User: What surface does this antibody Fv cover on Alba, the DNA/RNA-binding protein from Methanococcus maripaludis?

Target: MDNIVYVGNKGVMNYVLAVITQFNSENAQEVIVKARGKAISRAVDVEEMVTKRFMPEVKIKEINLGTDHIQGEDGKSINVSTIEIILFK

Starting Fv: VH: EVTLKESGPALVKPTQTLTLTCTFSGFSLSDRVTGVGWIRQPPGKALEWLANIFEGDYQEYNPSLKNRLTISKDTSKNQVVLTMTNMDPVDTATYYCARVVRLRIVVWGQGTMVTVSS VL: DIQMTQSPSSLSASVGDRVTITCLASEDLDNDVAWYQQKPGKAPKLLIYAASKLQSGVPSRFSGSGSGTDYTLTISSLQPEDFATYYCQQLFDSPYTFGGGTKVEIK

The predicted pose of the binder on its target:
């Protein structure tokens, strides 16, 4: 069962609290923070708040960068940068 | 059983600083997703969110009021304190503290009416 | 700031009526909406969270629906204890704004 938090357009605190919930309520040892495009900066903010503020015992295990090919509104393929931040305790 | 109770002055003069204390029981902030929030309601008007505080000493403030608000906690006393500077008659309202879980306002205190007048 | 426009501002209804209250948001909320009931002189009480999830202890005659910018609270068969003011709140982004309220009165 994957413990993944997809970071979108909500305020940072929504995602921070979701990550904490996964670590606490789900007894998970790893949580993956995923984002693409403009949400990548927010994903880094989520991570820093978790690891530096709320849960200092949680560390970054791995950061994976990539590209997704998604369909735009006119049906054309567009390339979007992606990030995957693996947190562990 | 979760309870929250607001305490502070019922009357404040314009320009003074309001200090409100929320004393709570039946929960703690230790799970780091539970916090204490403050909400106010002017007589006959809508609710307005003021601030939240969570574990890790993380605070959020309503941007329209953030220059006037300070929220702090004393976990040894199960208390949260809200300070609001430069009070004005338009700040007359019932002030509520509340248990917040993942931003949802789950349990409200009874509220305390604060009147600002000379 | 995300604006929450609640309608109607008031309504009159009889016991047994189906009541519908709407909130329109100024941007997509991805279902981060809560609904509260407030009786005169009392603190609000959480009814619905995440647009459609019923809070524990809340009667099943209350339901929430909607998506995007449009959200609805429905009371399927109004009871005497349901005469109150109802508020929506968005939890999508700070500040966590409320709608203006809908007062439900006895006809």
């Amino acid at each position: 069962m994957d413990n993944i938090v997809y970071v979108g357009n909500k305020g940072v605190m929504n995602y921070v609290l979701a990550v904490i919930t996964q670590f606490n309520s789900e007894n998970a040892q790893e949580v993956i923070v995923k984002a693409r495009g403009k949400a990548i900066s927010r994903a880094v903010d989520v991570e820093e708040m978790v690891t530096k503020r709320f849960m200092p015992e949680v560390k970054i295990k791995e950061i994976n960068l990539g590209t997704d090919h998604i369909q735009g509104e006119d049906g054309k393929s567009i390339n979007v940068s992606t990030i995957e931040i693996i947190l562990f305790k | 059983e979760v309870t929250l109770k607001e305490s502070g002055p019922a009357l404040v003069k314009p320009t003074q600083t309001l200090t409100l204390t929320c004393t709570f029981s039946g929960f703690s902030l230790s799970d780091r997703v539970t916090g204490v929030g403050w909400i106010r309601q002017p007589p006959g008007k809508a609710l307005e969110w003021l601030a939240n505080i969570f574990e890790g000493d993380y605070q959020e403030y309503n941007p329209s009021l953030k220059n006037r608000l300070t929220i702090s906690k004393d976990t040894s006393k199960n208390q949260v304190v809200l300070t609001m500077t430069n009070m004005d008659p338009v700040d007359t309202a019932t002030y509520y503290c509340a248990r917040v879980v993942r931003l949802r306002i789950v349990v409200w205190g009874q509220g305390t009416m604060v009147t600002v007048s000379s | 700031d995300i604006q929450m426009t609640q309608s109607p501002s008031s309504l009159s209804a009889s016991v047994g009526d189906r009541v519908t209250i709407t909130c329109l948001a100024s941007e997509d909320l991805d279902n981060d909406v809560a609904w509260y009931q407030q009786k005169p002189g009392k603190a609000p009480k959480l009814l619905i969270y995440a647009a459609s999830k019923l809070q524990s202890g809340v009667p099943s005659r209350f339901s929430g629906s909607g998506s995007g910018t449009d959200y609805t609270l429905t009371i399927s068969s109004l009871q005497p204890e349901d005469f109150a003011t109802y508020y929506c709140q968005q939890l999508f982004d700070s500040p966590y704004t409320f709608g203006g309220g809908t007062k439900v009165e006895i006809k």

Model: It covers a largely hydrophobic helical face, including M13, L17, I20, M49 and F54, and a polar edge formed by N14 and the loop from N9 to G11. The heavy chain lies over the face, while the light chain meets the edge. Binder residues carry H: or L:, target residues have no prefix, and numbering is sequential along each chain. All structures and effects on binding are computed rather than measured.

User: What happens with H:R32S, H:Y58F and H:V100Q?

Model: This design is expected to hurt binding greatly, so the starting Fv remains the parent sequence. H:S32 hydrogen-bonds to N24 but gives up arginine's contacts with I20, F54 and M55 and its salt bridge to E57. H:F58 keeps tyrosine's partners and adds R53, while H:100 has no stable target contact either way. Shortening H:32 is the likeliest cause, though it is not isolated.

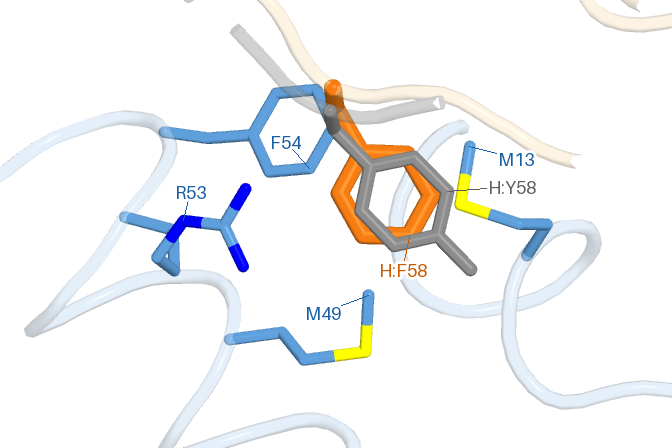
H:Y58F beside M13, M49, R53 and F54, with the old side chain gray, the new one orange and target residues blue. Dashes in these pictures mark polar contacts in a single prediction; the text goes by what most predictions agree on, which may be fewer bonds.

User: What about H:G56A, H:R102G and L:L91I?

Model: The expected effect is neutral, and the parent sequence stays. H:A56 reaches R53 and F54, while glycine at H:102 gives up A18 and T21, so gains may offset losses. L:I91 keeps the hydrogen bond to N14, which uses the binder's backbone.

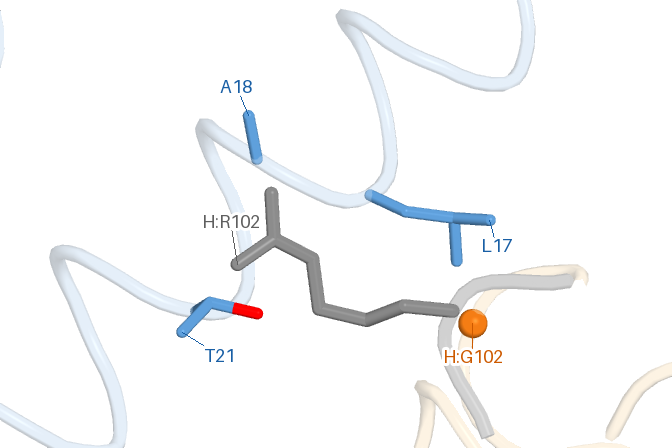
H:R102G near L17, A18 and T21.

User: And H:G56I with H:V100L?

Model: The pair is expected to hurt and is dropped. H:I56 rests against F54, but H:R32 loses both its packing and its hydrogen bond there. H:L100, like valine, makes no lasting contact. The branched side chain at H:56 may disturb the fit around F54.

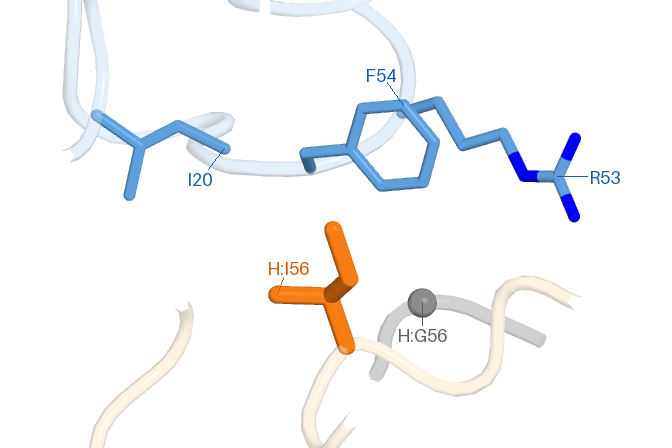
H:G56I with I20, R53 and F54.

User: How do H:V33L and L:F92E fare?

Model: They are expected to hurt badly, so neither is kept. H:L33 still meets L17 and I20, although H:F54 loses L17. L:E92 preserves its backbone bonds to G11 and N14 but loses the ring's contact with N9. A negative charge near K10 may be a poor substitute for aromatic surface, though leucine could share the blame.

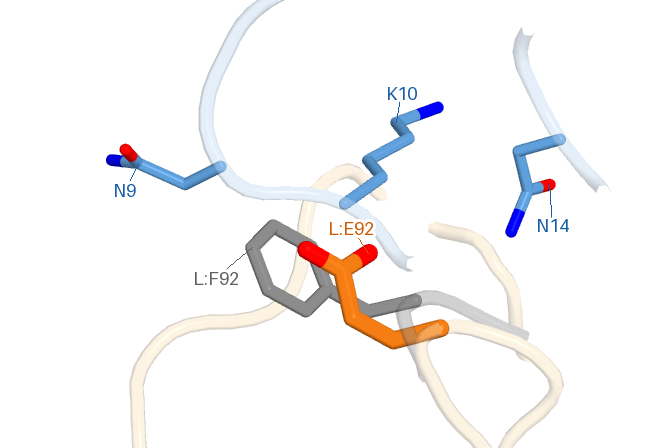
L:F92E beside N9, K10 and N14.

User: Suppose H:V33L comes with H:Y58L and H:R102K?

Model: This is also expected to hurt greatly and is discarded. The binder shifts, with H:L33 trading I20 for T21. H:L58 misses M49, which tyrosine reaches, and H:K102 lacks arginine's hold on A18 and T21. Reshaping several contacts at once may unseat the heavy chain.

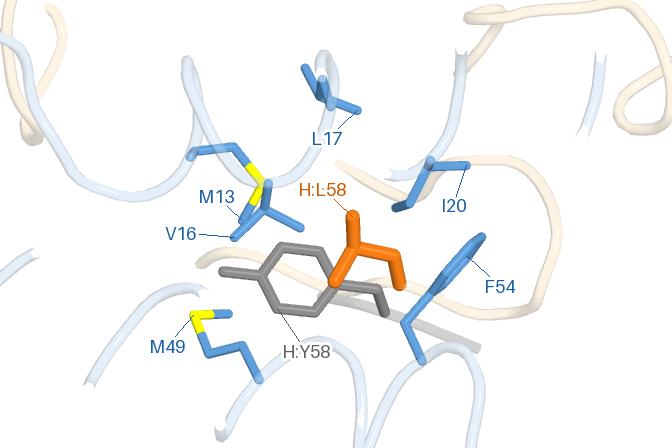
H:Y58L near M13, L17, M49 and F54, with the old binder overlaid on the new pose.

User: What do H:R32L and H:F54W do?

Model: They are expected to help, and both enter the parent sequence. In CDR-H1, H:L32 keeps I20 and M55 while giving up F54 and the E57 salt bridge. In CDR-H2, H:W54 covers the same M13, L17 and F54 with a larger ring system. Both plausibly suit this hydrophobic face, but their contributions cannot be separated.

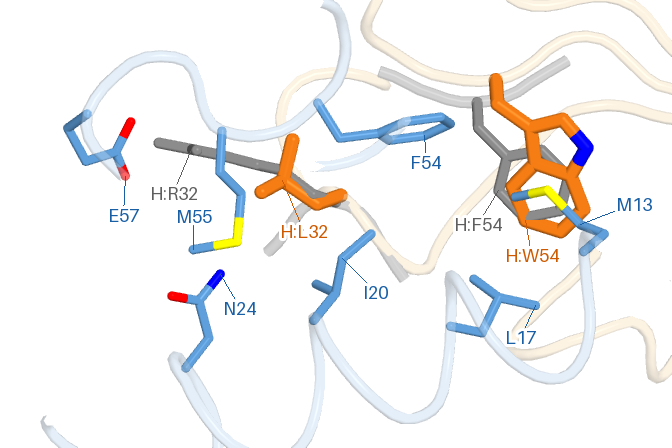
H:R32L and H:F54W among M13, L17, I20, F54, M55 and E57.

User: How about H:V33M and H:L103N?

Model: These are expected to hurt severely and are left behind. The model cannot place this binder reliably, so its contacts are unknown. In the parent sequence both positions touch L17, which may tolerate a longer methionine or a polar asparagine poorly.

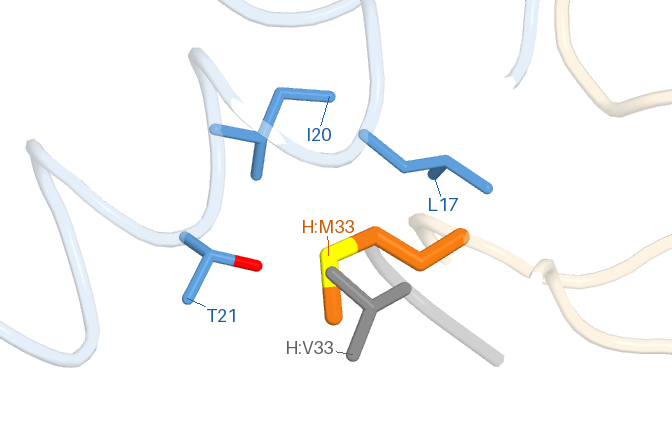
H:V33M with L17, I20 and T21.

User: What follows from H:L32I, H:G56E and H:R102L?

Model: The combination is expected to hurt greatly, leaving the parent sequence unchanged. H:I32 keeps I20 but loses M55, and H:L102 exchanges hydrogen bonds to T21 and S25 for contact with L17. H:E56 settles against R53 and F54, while H:W54 loses L17 and F54. As with isoleucine, bulk at H:56 may displace a more useful neighbor.

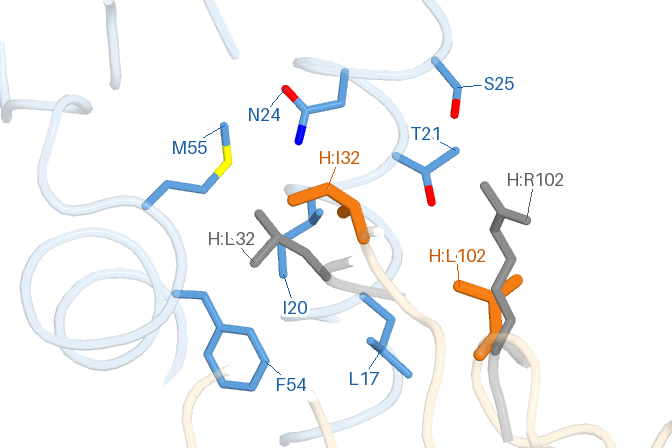
H:L32I and H:R102L near L17, I20, T21, S25 and M55.

User: And H:V33I, H:G35A and H:R102G?

Model: Together they are expected to help, and all are carried forward. H:I33 keeps valine's branching and its partners L17 and I20, while H:A35 makes no stable target contact. H:G102 loses the bonds to T21 and S25 and only grazes L17, and H:L32 trades M55 for N24. These contacts do not clearly explain the gain.

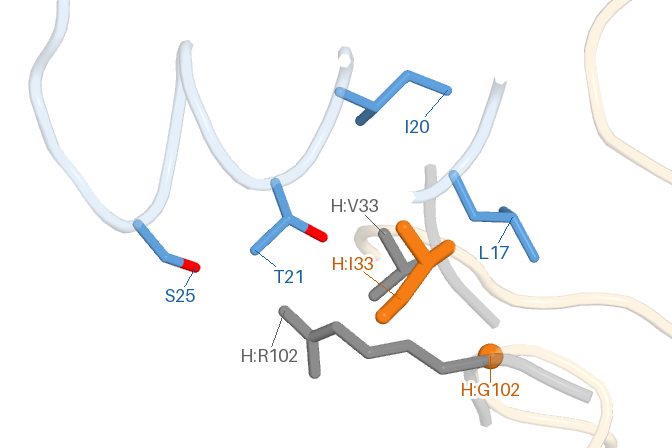
H:V33I and H:R102G beside L17, I20, T21 and S25.

User: What about H:E55A, H:Q59E and L:N31K?

Model: This design is expected to help slightly and becomes the parent sequence. H:E55 only brushes F54, and none of the new residues holds the target. Elsewhere, H:L32 trades N24 for F54 and H:Y58 loses R53, so any benefit is probably indirect.

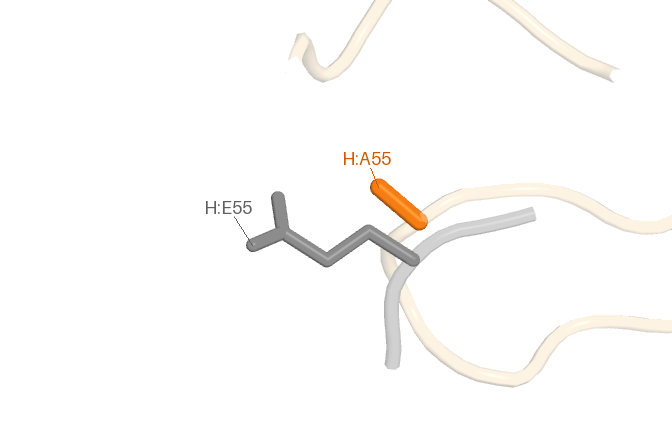
H:E55A, with no target residue close enough to draw.

User: How do H:L32G, H:W54F and H:G56R compare?

Model: They are expected to hurt and are not adopted. Glycine at H:32 leaves only glancing contact with I20 and F54. H:F54 keeps tryptophan's partners, and H:R56 reaches P56, but H:D57 loses its backbone bond to R53. Thinner hydrophobic coverage may contribute.

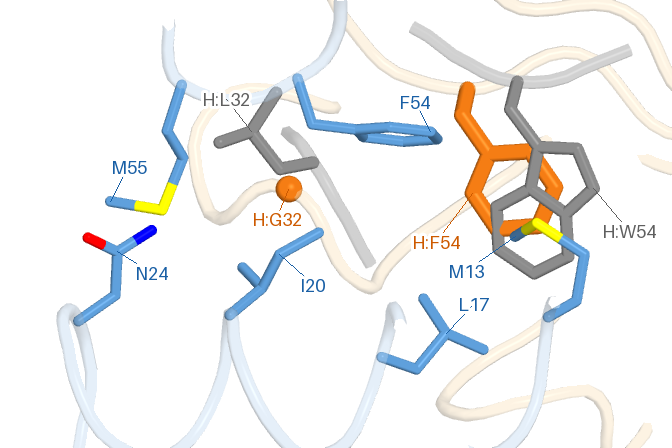
H:W54F and H:L32G among M13, L17, I20 and F54.

User: What if H:W54F is paired with L:F92D?

Model: That is expected to hurt too, so the parent sequence stands. The smaller ring at H:54 loses L17, and L:D92 loses N9 while retaining its backbone bonds. Both mutations remove aromatic surface, and either could be responsible.

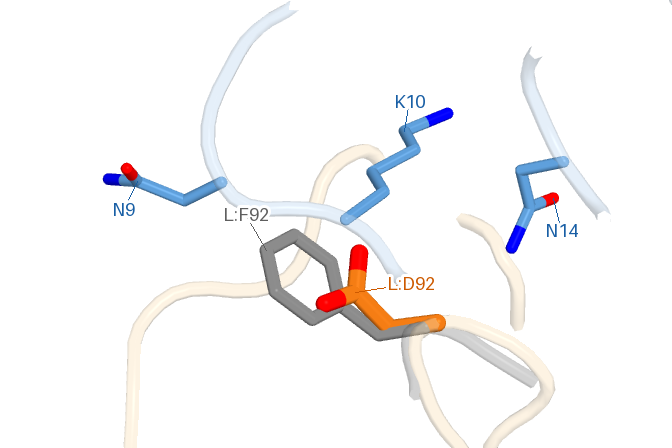
L:F92D near N9, K10 and N14.

User: And H:L32Y, H:Y58R and L:F92Q?

Model: The set is expected to hurt greatly and is rejected. H:Y32 adds M55 and a hydrogen bond to the backbone of F54. However, H:R58 loses M13, L:Q92 loses N9, and H:W54 loses L17. The added contacts apparently cannot make up for lost packing.

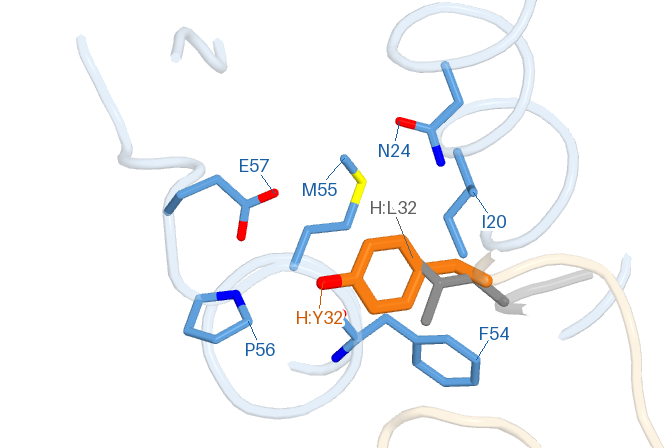
H:L32Y beside I20, F54 and M55.

User: What happens on reverting with H:I33V and L:K31N?

Model: Binding is expected to stay about the same, and the parent sequence is retained. Valine still meets L17 and I20, and L:31 stays off the target, though H:D57 loses its bond to R53. This suggests that neither H:I33 nor L:K31 is essential to the earlier gains.

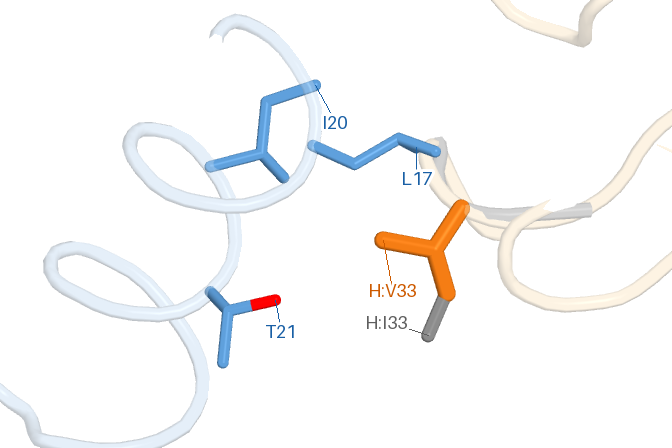
H:I33V with L17, I20 and T21.

User: Which design is best overall?

Model: It carries H:R32L, H:V33I, H:G35A, H:F54W, H:E55A, H:Q59E, H:R102G and L:N31K. Together these are expected to help greatly relative to the start, and the interface is modelled with confidence.

Final Fv: VH: EVTLKESGPALVKPTQTLTLTCTFSGFSLSDLITAVGWIRQPPGKALEWLANIWAGDYEEYNPSLKNRLTISKDTSKNQVVLTMTNMDPVDTATYYCARVVGLRIVVWGQGTMVTVSS VL: DIQMTQSPSSLSASVGDRVTITCLASEDLDKDVAWYQQKPGKAPKLLIYAASKLQSGVPSRFSGSGSGTDYTLTISSLQPEDFATYYCQQLFDSPYTFGGGTKVEIK

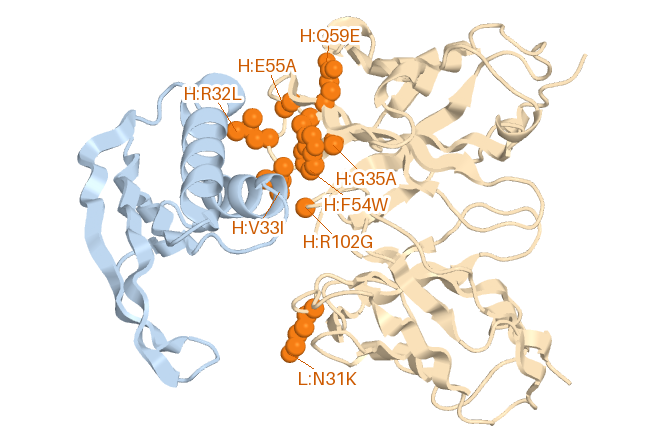
The whole final complex, with Alba pale blue, the binder pale orange and side chains that differ from the start as orange spheres.

User: What does this target want from a binder?

Model: The predictions favor hydrophobic coverage of the helical face: leucine at H:32 against I20 and F54, valine or isoleucine at H:33 against L17 and I20, tryptophan at H:54 over M13, L17 and F54, and tyrosine at H:58 spanning M13, M49 and F54. H:L103 adds cover at N14 and L17, while H:102 can be glycine.

At the polar edge, they favor phenylalanine at L:92 against N9 and K10, alongside backbone bonds to G11 and N14. The acidic L:D30 and L:D32 pair with K10, though no mutation tests them.

The predictions argue against large side chains at H:56, very small ones at H:32, leucine or methionine at H:33, nonaromatic residues at H:58, and polar replacements at L:92 or H:103. Each of these preferences is inferred from mutations made in combination.